# Matching a nanobody to the surface of YunG

This site on YunG sets hydrophobic side chains beside acidic residues and exposed loop backbone. A binder must cover the nonpolar patches while compensating any polar group that it cuts off from water.

The target sequence: MKPSIDDVLKALQESWSLESTEEPENWTPSNPSRGQCGISSLIINDYFGGKLVLWKVFLRGEQVGFHYSNELPGGTPFDSTGDQFWESEELKEPSPFERPDKPPKNGAERYLNLSNLVRSKLENYRAEVKVST

The starting nanobody: EVQLVESGGGVVQPGGSLRLSCAASGFTFSYSKMYWYRQAAGIERELIASITGVGYADYADSVKGRFTISRDNSENTMYLQMNSLRAEDTGLYYCVKFLPLFSYKPNDRYVWGQGTLVTVSS

Computed backbone of the complex, before any changes:
């Protein structure tokens, strides 16, 4: 059975950790999505398809980095980690693109580990539903 | 549809206390990070506290040590306990939630409640 996007989002939120972030120096339990956008967008794409979306991140008018989110089939934007940003950070210039055919250059192990955790949680959600029906 | 309804605002003397509530509906509250913002007249909105679904809190320096954010996931309610209130705490207080599904328009990433007014005056 294909999971709902809400189930995948819940599984991501329960799985984000210091080991999955690309910004361990800025990650805290009170901001668990921090540094998770690259691999989380790939996992959303694994389950639902569509496109990736690249954003520029600005701090006080200067670009300081990039952010990844999704465009679901049908064109609906979805951002599982868009709440990660500090108040002074601003996202600009969304640019949808097709997911590359090759594995990620950076964070391949973090992607596989997070993907495995998400799959495990989704399997547990299915088992809980079957028991209660 | 996501709905956020604040309550508990009022008039209080300096040094007094108030407790604000935010009743939430239309989403899975227990896994959602929630925020309190405030806005004084003529000033931009200020993020003052946040709390994750499991209860990890963060605070702006301006309220740290005086305000406590909390949540009751069984009642879909977030709280803000405000102690040692000062005149500069006067403003409209908002409950806020991030929306993962949104449009590309800048104002569509968050849902805001209607606000509850807090007035600190002698």
């Amino acid at each position: 059975m294909k999971p709902s996007i809400d189930d995948v989002l819940k599984a991501l939120q329960e799985s984000w950790s210091l080991e999955s972030t690309e910004e361990p120096e800025n990650w805290t339990p009170s901001n668990p999505s921090r540094g998770q956008c690259g691999i989380s967008s790939l996992i959303i794409n694994d389950y639902f398809g569509g496109k990736l979306v690249l954003w520029k991140v600005f701090l006080r008018g200067e670009q300081v980095g990039f952010h990844y989110s999704n465009e679901l089939p049908g064109g609906t934007p979805f951002d599982s980690t868009g709440d990660q940003f500090w108040e002074s950070e601003e996202l600009k210039e969304p640019s949808p693109f097709e997911r590359p055919d090759k594995p990620p250059k950076n964070g391949a192990e973090r992607y596989l580990n997070l993907s495995n955790l998400v799959r495990s949680k989704l399997e547990n959600y299915r088992a809980e539903v079957k028991v209660s029906t | 549809e996501v709905q956020l309804v604040e309550s508990g605002g009022g008039v209080v003397q300096p040094g007094g206390s108030l407790r604000l509530s935010c009743a939430a509906s239309g989403f899975t509250f227990s896994y959602s990070k929630m925020y309190w913002y405030r806005q004084a007249a003529g000033i931009e909105r200020e993020l003052i506290a946040s709390i994750t679904g499991v209860g990890y809190a963060d605070y702006a320096d301006s309220v740290k040590g005086r305000f406590t954010i909390s949540r009751d996931n069984s009642e879909n309610t977030m709280y803000l306990q405000m102690n040692s209130l000062r005149a500069e705490d006067t403003g409209l207080y908002y409950c806020v939630k991030f929306l993962p599904l949104f449009s590309y328009k800048p104002n569509d990433r968050y849902v805001w409640g209607q606000g509850t007014l807090v007035t600190v005056s002698s």

Numbering is sequential along each chain and follows no antibody scheme. Of the nanobody's binding loops, CDR1 reaches a target helix at Lys10, CDR2 meets the target loop from Pro29 to Pro32, and CDR3 covers target Trp55 and much of the stretch from Pro77 to Asp83. All structures and binding outcomes here come from computation rather than experiment. Each variant is compared with the baseline, the best design up to that point.

## Phenylalanine 98 to tyrosine

Binder Phe98, in CDR3, rests against target Asp79, Gly82 and Asp83. Tyrosine is predicted to strengthen binding, and this variant becomes the baseline.

Tyr98 still touches Gly82 and Asp83 and now hydrogen-bonds to the backbone of Asp79 and Gly82, although binder Leu47 loses contact with target Glu87. The added hydroxyl probably satisfies backbone groups that phenylalanine can only cover.

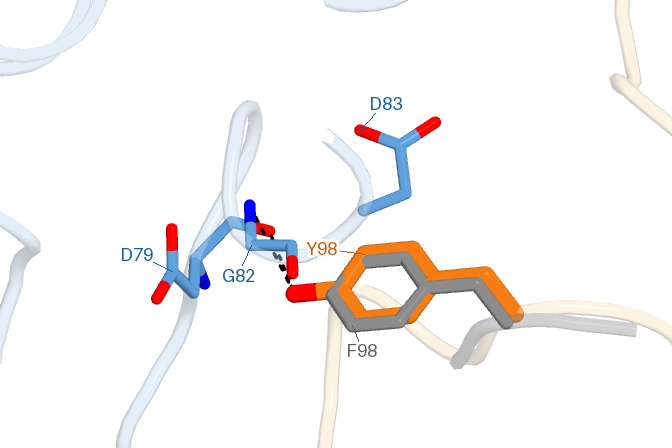
Phenylalanine 98 (gray) to tyrosine (orange), with target Asp79, Gly82 and Asp83 in blue. In every panel, a dashed line is a polar contact in that particular model; the text counts only contacts that most of the models share.

## Tyrosine 56 to isoleucine

In CDR2, Tyr56 lies against target Pro29 and Ser30. The isoleucine variant scores about level with the baseline and is not kept. Ile56 touches the same residues, suggesting that this contact needs no aromatic ring.

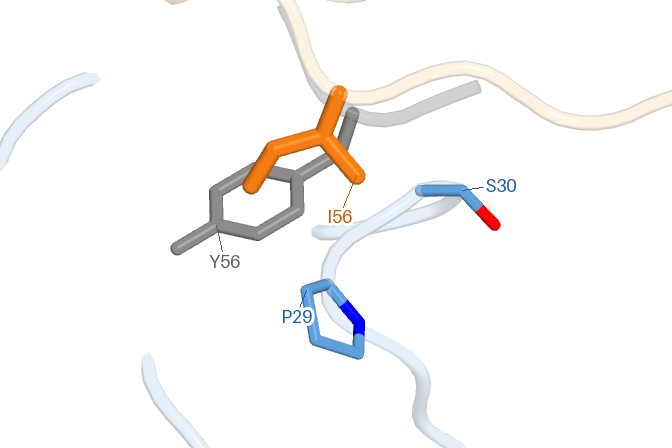
Tyrosine 56 to isoleucine, beside target Pro29 and Ser30.

## Tyrosine 31 to alanine, tyrosine 98 to tryptophan

Tyr31 of CDR1 touches target Lys10, while binder Tyr98 bonds to the target backbone. Together, these substitutions are predicted to weaken binding greatly.

Ala31 retains the Lys10 contact, and its backbone bonds to target Gln13. Trp98 covers the same loop as tyrosine but lacks its hydrogen bonds. That loss is a plausible cause, though neither substitution is tested alone.

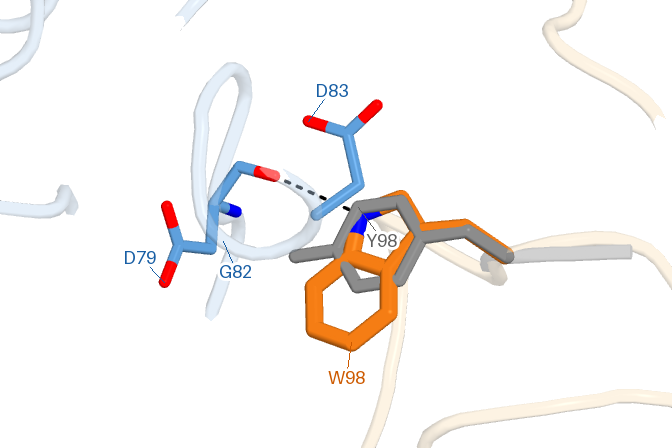
Tyrosine 98 to tryptophan, beside target Asp79, Gly82 and Asp83.

## Tyrosine 98 to aspartate

Here a short, acidic side chain replaces the ring that meets target Asp79, Gly82 and Asp83. The variant is far less likely to bind, by the model.

No reliable bound arrangement emerges. Aspartate is probably too short to reproduce tyrosine's hydrogen bonds, and it would bring negative charge to an already acidic loop.

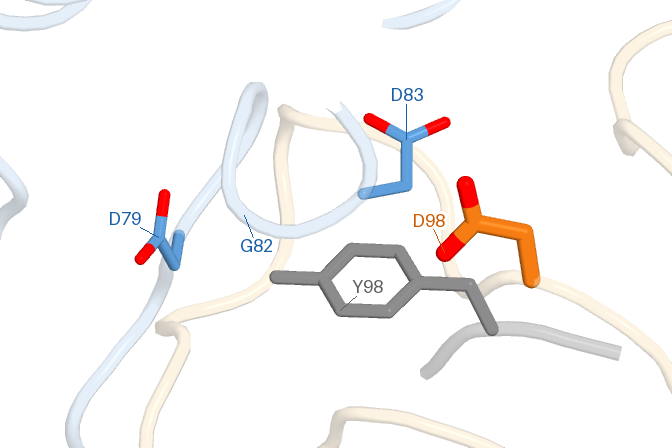
Tyrosine 98 to aspartate, overlaid on the baseline's pose near target Asp79, Gly82 and Asp83.

## Tyrosine 98 to asparagine, proline 100 to asparagine

Close to Tyr98 and its bonds to the acidic loop, binder Pro100 touches target Leu9 and Phe78 and pairs backbone to backbone with Asp79. Placing asparagine at both positions is predicted to be severely damaging.

The binder's placement is too uncertain to assign contacts. Loss of tyrosine's reach, proline's rigidity or both could be responsible.

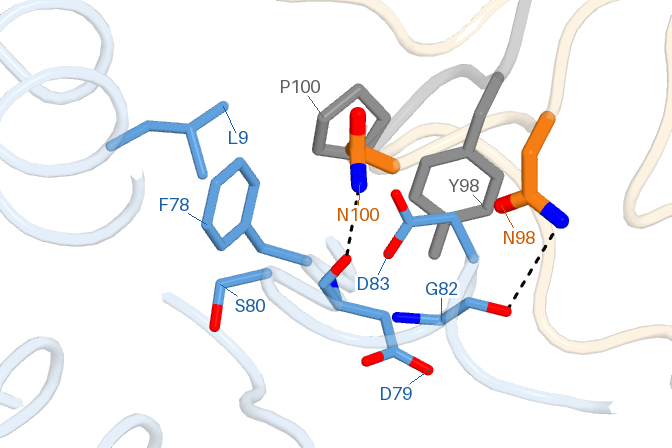
Tyrosine 98 and proline 100 to asparagine, with target Leu9, Phe78, Asp79, Ser80, Gly82 and Asp83.

## Phenylalanine 29 to serine, leucine 101 to phenylalanine

Phe29 in CDR1 has no consistent target partner, and Leu101 in CDR3 touches target Phe78. The pair of substitutions is predicted to stabilize the complex, and both join Tyr98 in the baseline.

Ser29 hydrogen-bonds to target Asp6, while Phe101 spans target Ile5, Thr76 and Phe78. The backbones of binder Ser30 and Tyr31 gain bonds to target Asp6 and Gln13, respectively, although contacts with target Leu9 and Glu87 lapse. Better polar pairing along the helix and broader nonpolar coverage may both contribute, but their shares cannot be separated.

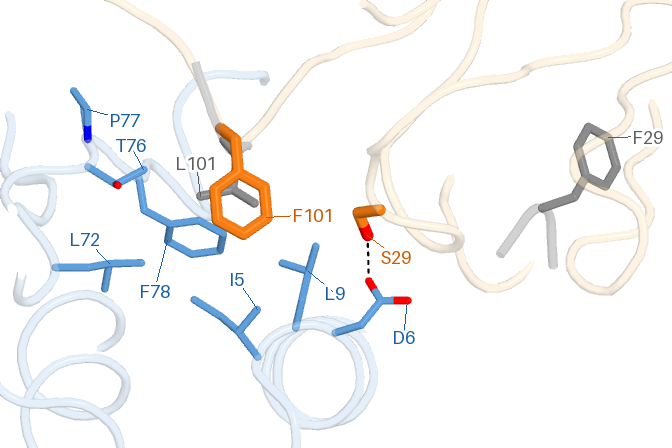
Phenylalanine 29 to serine and leucine 101 to phenylalanine, amid target residues including Ile5, Asp6, Thr76 and Phe78.

## Tyrosine 98 to lysine, tyrosine 104 to tryptophan

Both tyrosines belong to CDR3: Tyr98 holds the acidic loop, and Tyr104 sits against target Trp55, Pro77 and Pro94. This variant scores far below the baseline.

The model settles on no dependable complex, so contacts cannot explain the result. Lysine offers a complementary charge but may be a poor stand-in for a rigid phenol, and tryptophan may crowd its own site.

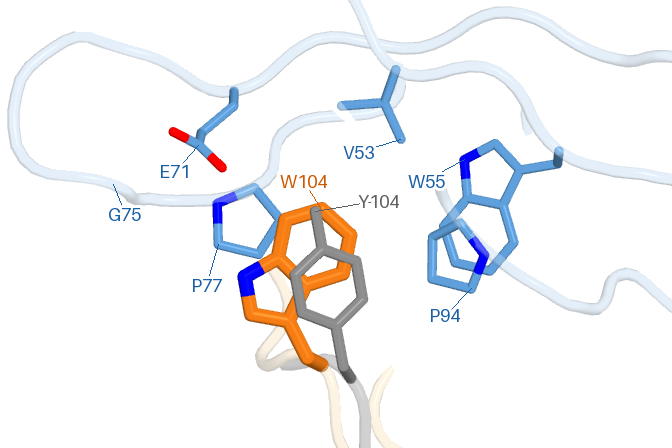
Tyrosine 104 to tryptophan, amid target residues including Trp55, Glu71, Pro77 and Pro94.

## Valine 54 to isoleucine, aspartate 58 to asparagine

Within CDR2, Val54 contacts target Gln13 and Glu14, and Asp58 contacts target Ser30. The substitutions are predicted to be tolerated, without a gain, so the baseline stands.

Both new residues keep those partners, and the Ile54 backbone bonds to Gln13. Such conservative changes probably leave the fit much as it is.

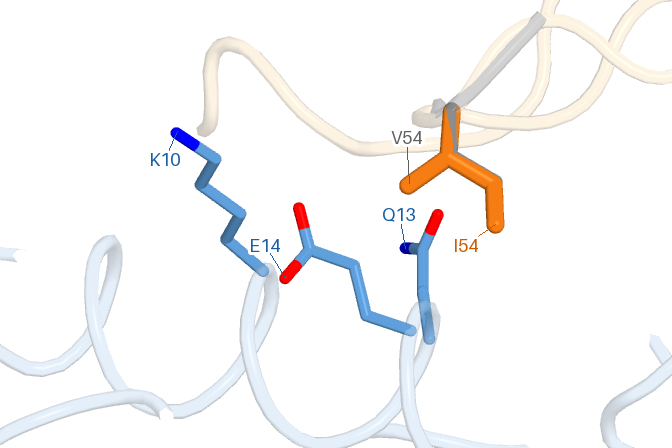
Valine 54 to isoleucine, beside target Lys10, Gln13 and Glu14.

## Tyrosine 31 to histidine, tyrosine 98 to glutamate

In the baseline, binder Tyr31 leans on target Asp6 and Lys10 and bonds through its backbone to Gln13, while Tyr98 engages the acidic loop. Replacing both is predicted to destabilize the complex markedly.

His31 keeps Lys10 and Gln13 but gives up Asp6. Glu98 loses tyrosine's hydrogen bonds and puts its carboxylate near target Asp83, so repulsion may add to the cost.

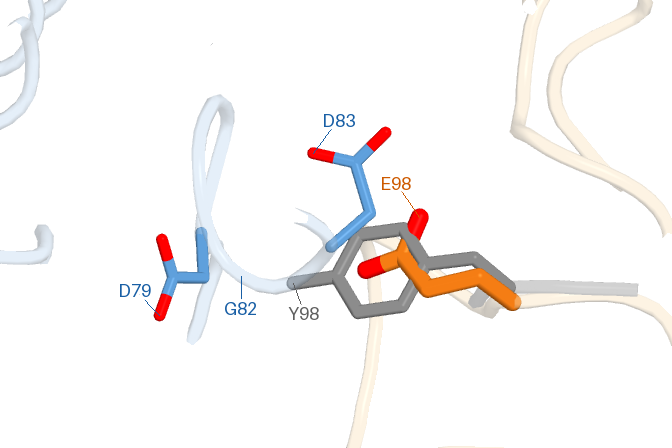
Tyrosine 98 to glutamate, beside target Asp79, Gly82 and Asp83.

## Tyrosine 31 to lysine, tyrosine 98 to threonine

The same binder tyrosines, one on the target helix and one on the acidic loop, now become lysine and threonine. By the model, this variant is much less likely to bind.

Lys31 touches target Lys10 and Gln13, Thr98 reaches only Asp83, and binder Ser30 and Gly53 lose their backbone bonds to the helix. Threonine is uncharged, so lost reach is a likelier problem at 98 than repulsion, though Lys31 may share the blame.

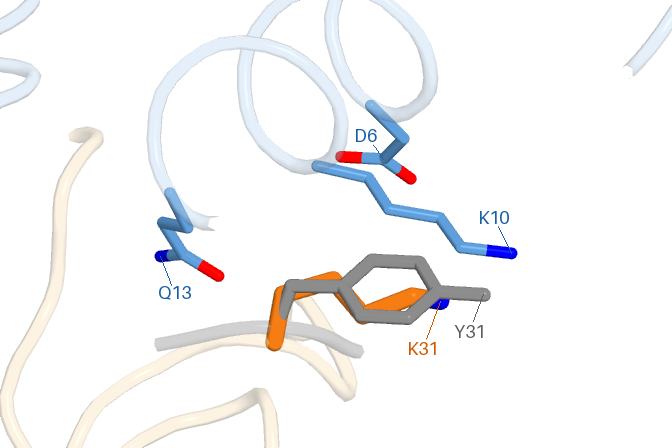
Tyrosine 31 to lysine, beside target Asp6, Lys10 and Gln13.

## Valine 54 to isoleucine

Binder Val54, next to target Gln13 and Glu14, now changes alone. Predicted binding is essentially unchanged, and valine stays. Ile54 meets the same residues, so its extra carbon apparently finds little more to cover.

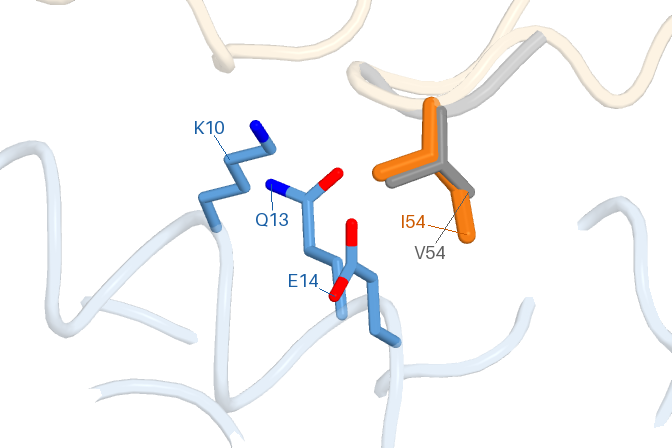
Valine 54 to isoleucine, with target Lys10, Gln13 and Glu14.

## Lysine 33 to proline, tyrosine 56 to isoleucine

Lys33 of CDR1 hydrogen-bonds to the backbone of target Ser30, and binder Tyr56 touches target Pro29. The variant scores on a par with the baseline, which is retained.

Pro33 trades the hydrogen bond for contact with target Asp83, while Ile56 touches target Pro29 and Ser30. The lysine's bond seems either dispensable or offset by the new contacts.

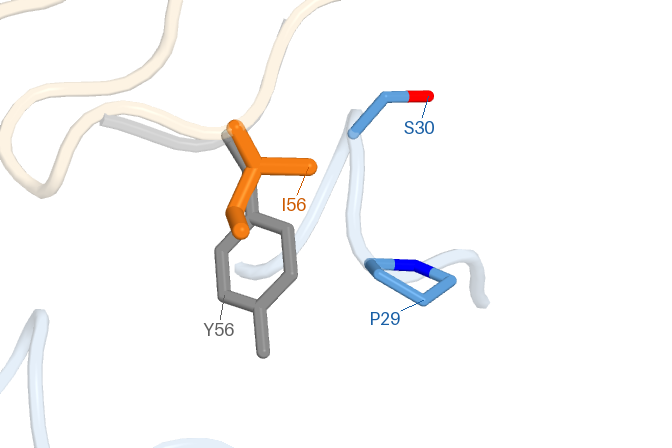
Tyrosine 56 to isoleucine, with target Pro29 and Ser30.

## Threonine 52 to asparagine, aspartate 58 to asparagine

Thr52 of CDR2 fits against target Ser30 and Pro32, and binder Asp58 also meets that serine. These substitutions are predicted to weaken binding.

Asn52 exchanges threonine's contacts for a hydrogen bond to the backbone of target Pro29, and Asn58 only grazes the serine. The new bond may not repay the loss of close packing.

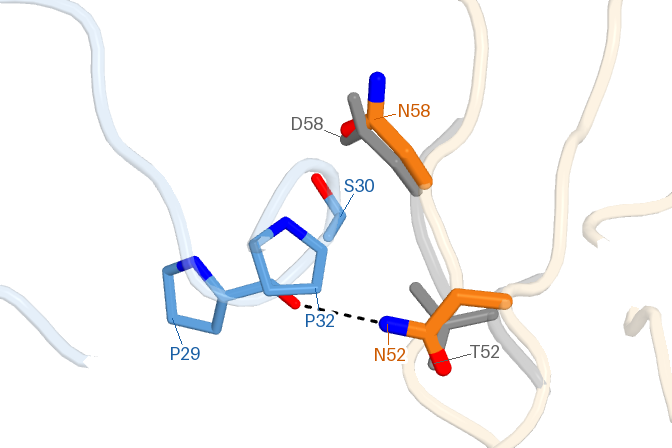
Threonine 52 and aspartate 58 to asparagine, beside target Pro29, Ser30 and Pro32.

## Aspartate 58 to asparagine

This variant changes only binder Asp58, the neighbor of target Ser30. Asparagine is predicted to be tolerated but brings no advantage and is not adopted.

The contact persists, so the charge appears unimportant. This points to position 52, alone or in combination, as the source of the preceding variant's decline.

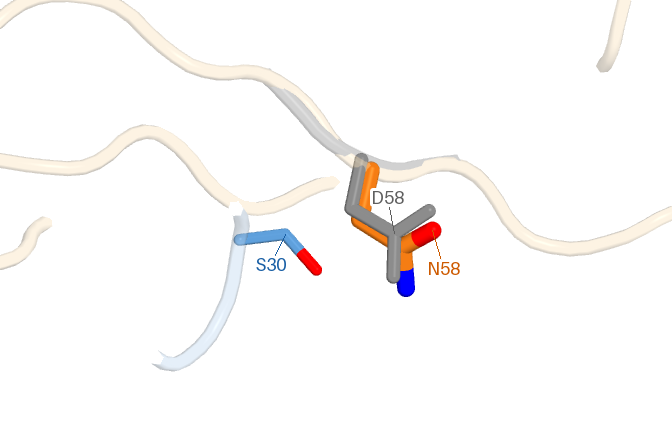
Aspartate 58 to asparagine, beside target Ser30.

## Threonine 52 to glycine, tyrosine 98 to asparagine

Binder Thr52 touches target Ser30 and Pro32, while Tyr98 bonds to target Asp79 and Gly82. With both replaced, the variant scores below the baseline.

Gly52 makes no lasting contact, and Asn98 touches only target Asp83. Binder Lys33 gains hydrogen bonds to target Asn31 and Asp83, which may explain why the decline is milder than in other variants that replace Tyr98.

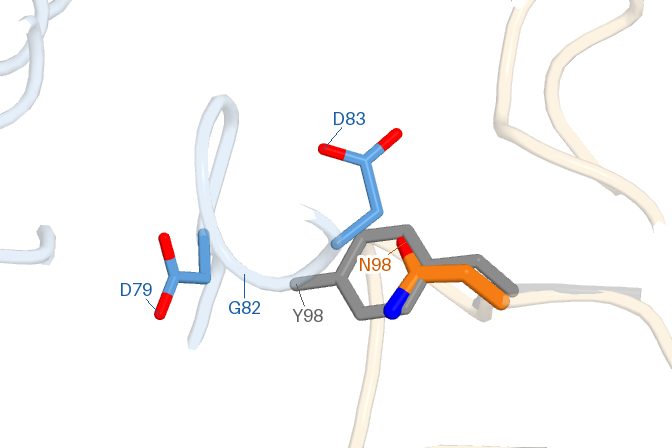
Tyrosine 98 to asparagine, beside target Asp79, Gly82 and Asp83.

## What YunG asks of a binder

The best design combines phenylalanine 29 to serine, phenylalanine 98 to tyrosine and leucine 101 to phenylalanine. It scores far above the starting nanobody, and its interface is modelled with confidence.

Its sequence: EVQLVESGGGVVQPGGSLRLSCAASGFTSSYSKMYWYRQAAGIERELIASITGVGYADYADSVKGRFTISRDNSENTMYLQMNSLRAEDTGLYYCVKYLPFFSYKPNDRYVWGQGTLVTVSS

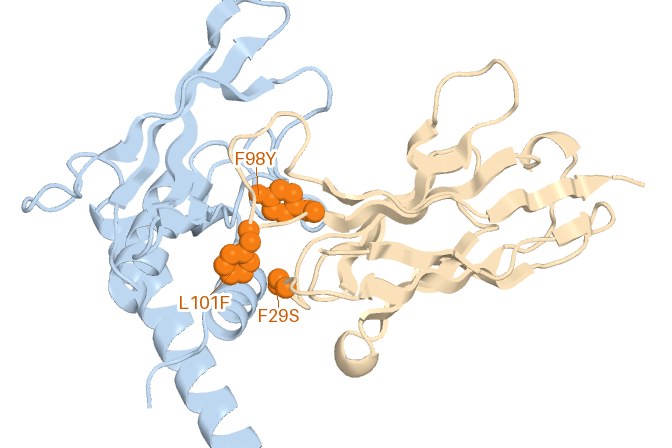
The final complex, with YunG pale blue, the nanobody pale orange and the substituted side chains as orange spheres.

The predictions most clearly favor tyrosine at binder position 98, whose ring covers the acidic loop while its hydroxyl reaches the backbone. Every variant that replaces it scores lower, although only phenylalanine and aspartate are compared with it in isolation. They also favor, as a pair, a small hydrogen-bond donor at 29 facing target Asp6 and an aromatic ring at 101 beside target Ile5 and Phe78.

Binder Pro100, Phe102 and Tyr104 cover the nonpolar surface around target Trp55, Pro77 and Phe78, and binder Arg109 forms a salt bridge with target Asp79, though none is tested alone. Binder position 52 appears to prefer threonine's compact packing, whereas 33, 54, 56 and 58 accept the substitutions tried without benefit. The predictions argue against sacrificing the packing at 52 and, above all, against short, charged or oversized side chains at 98.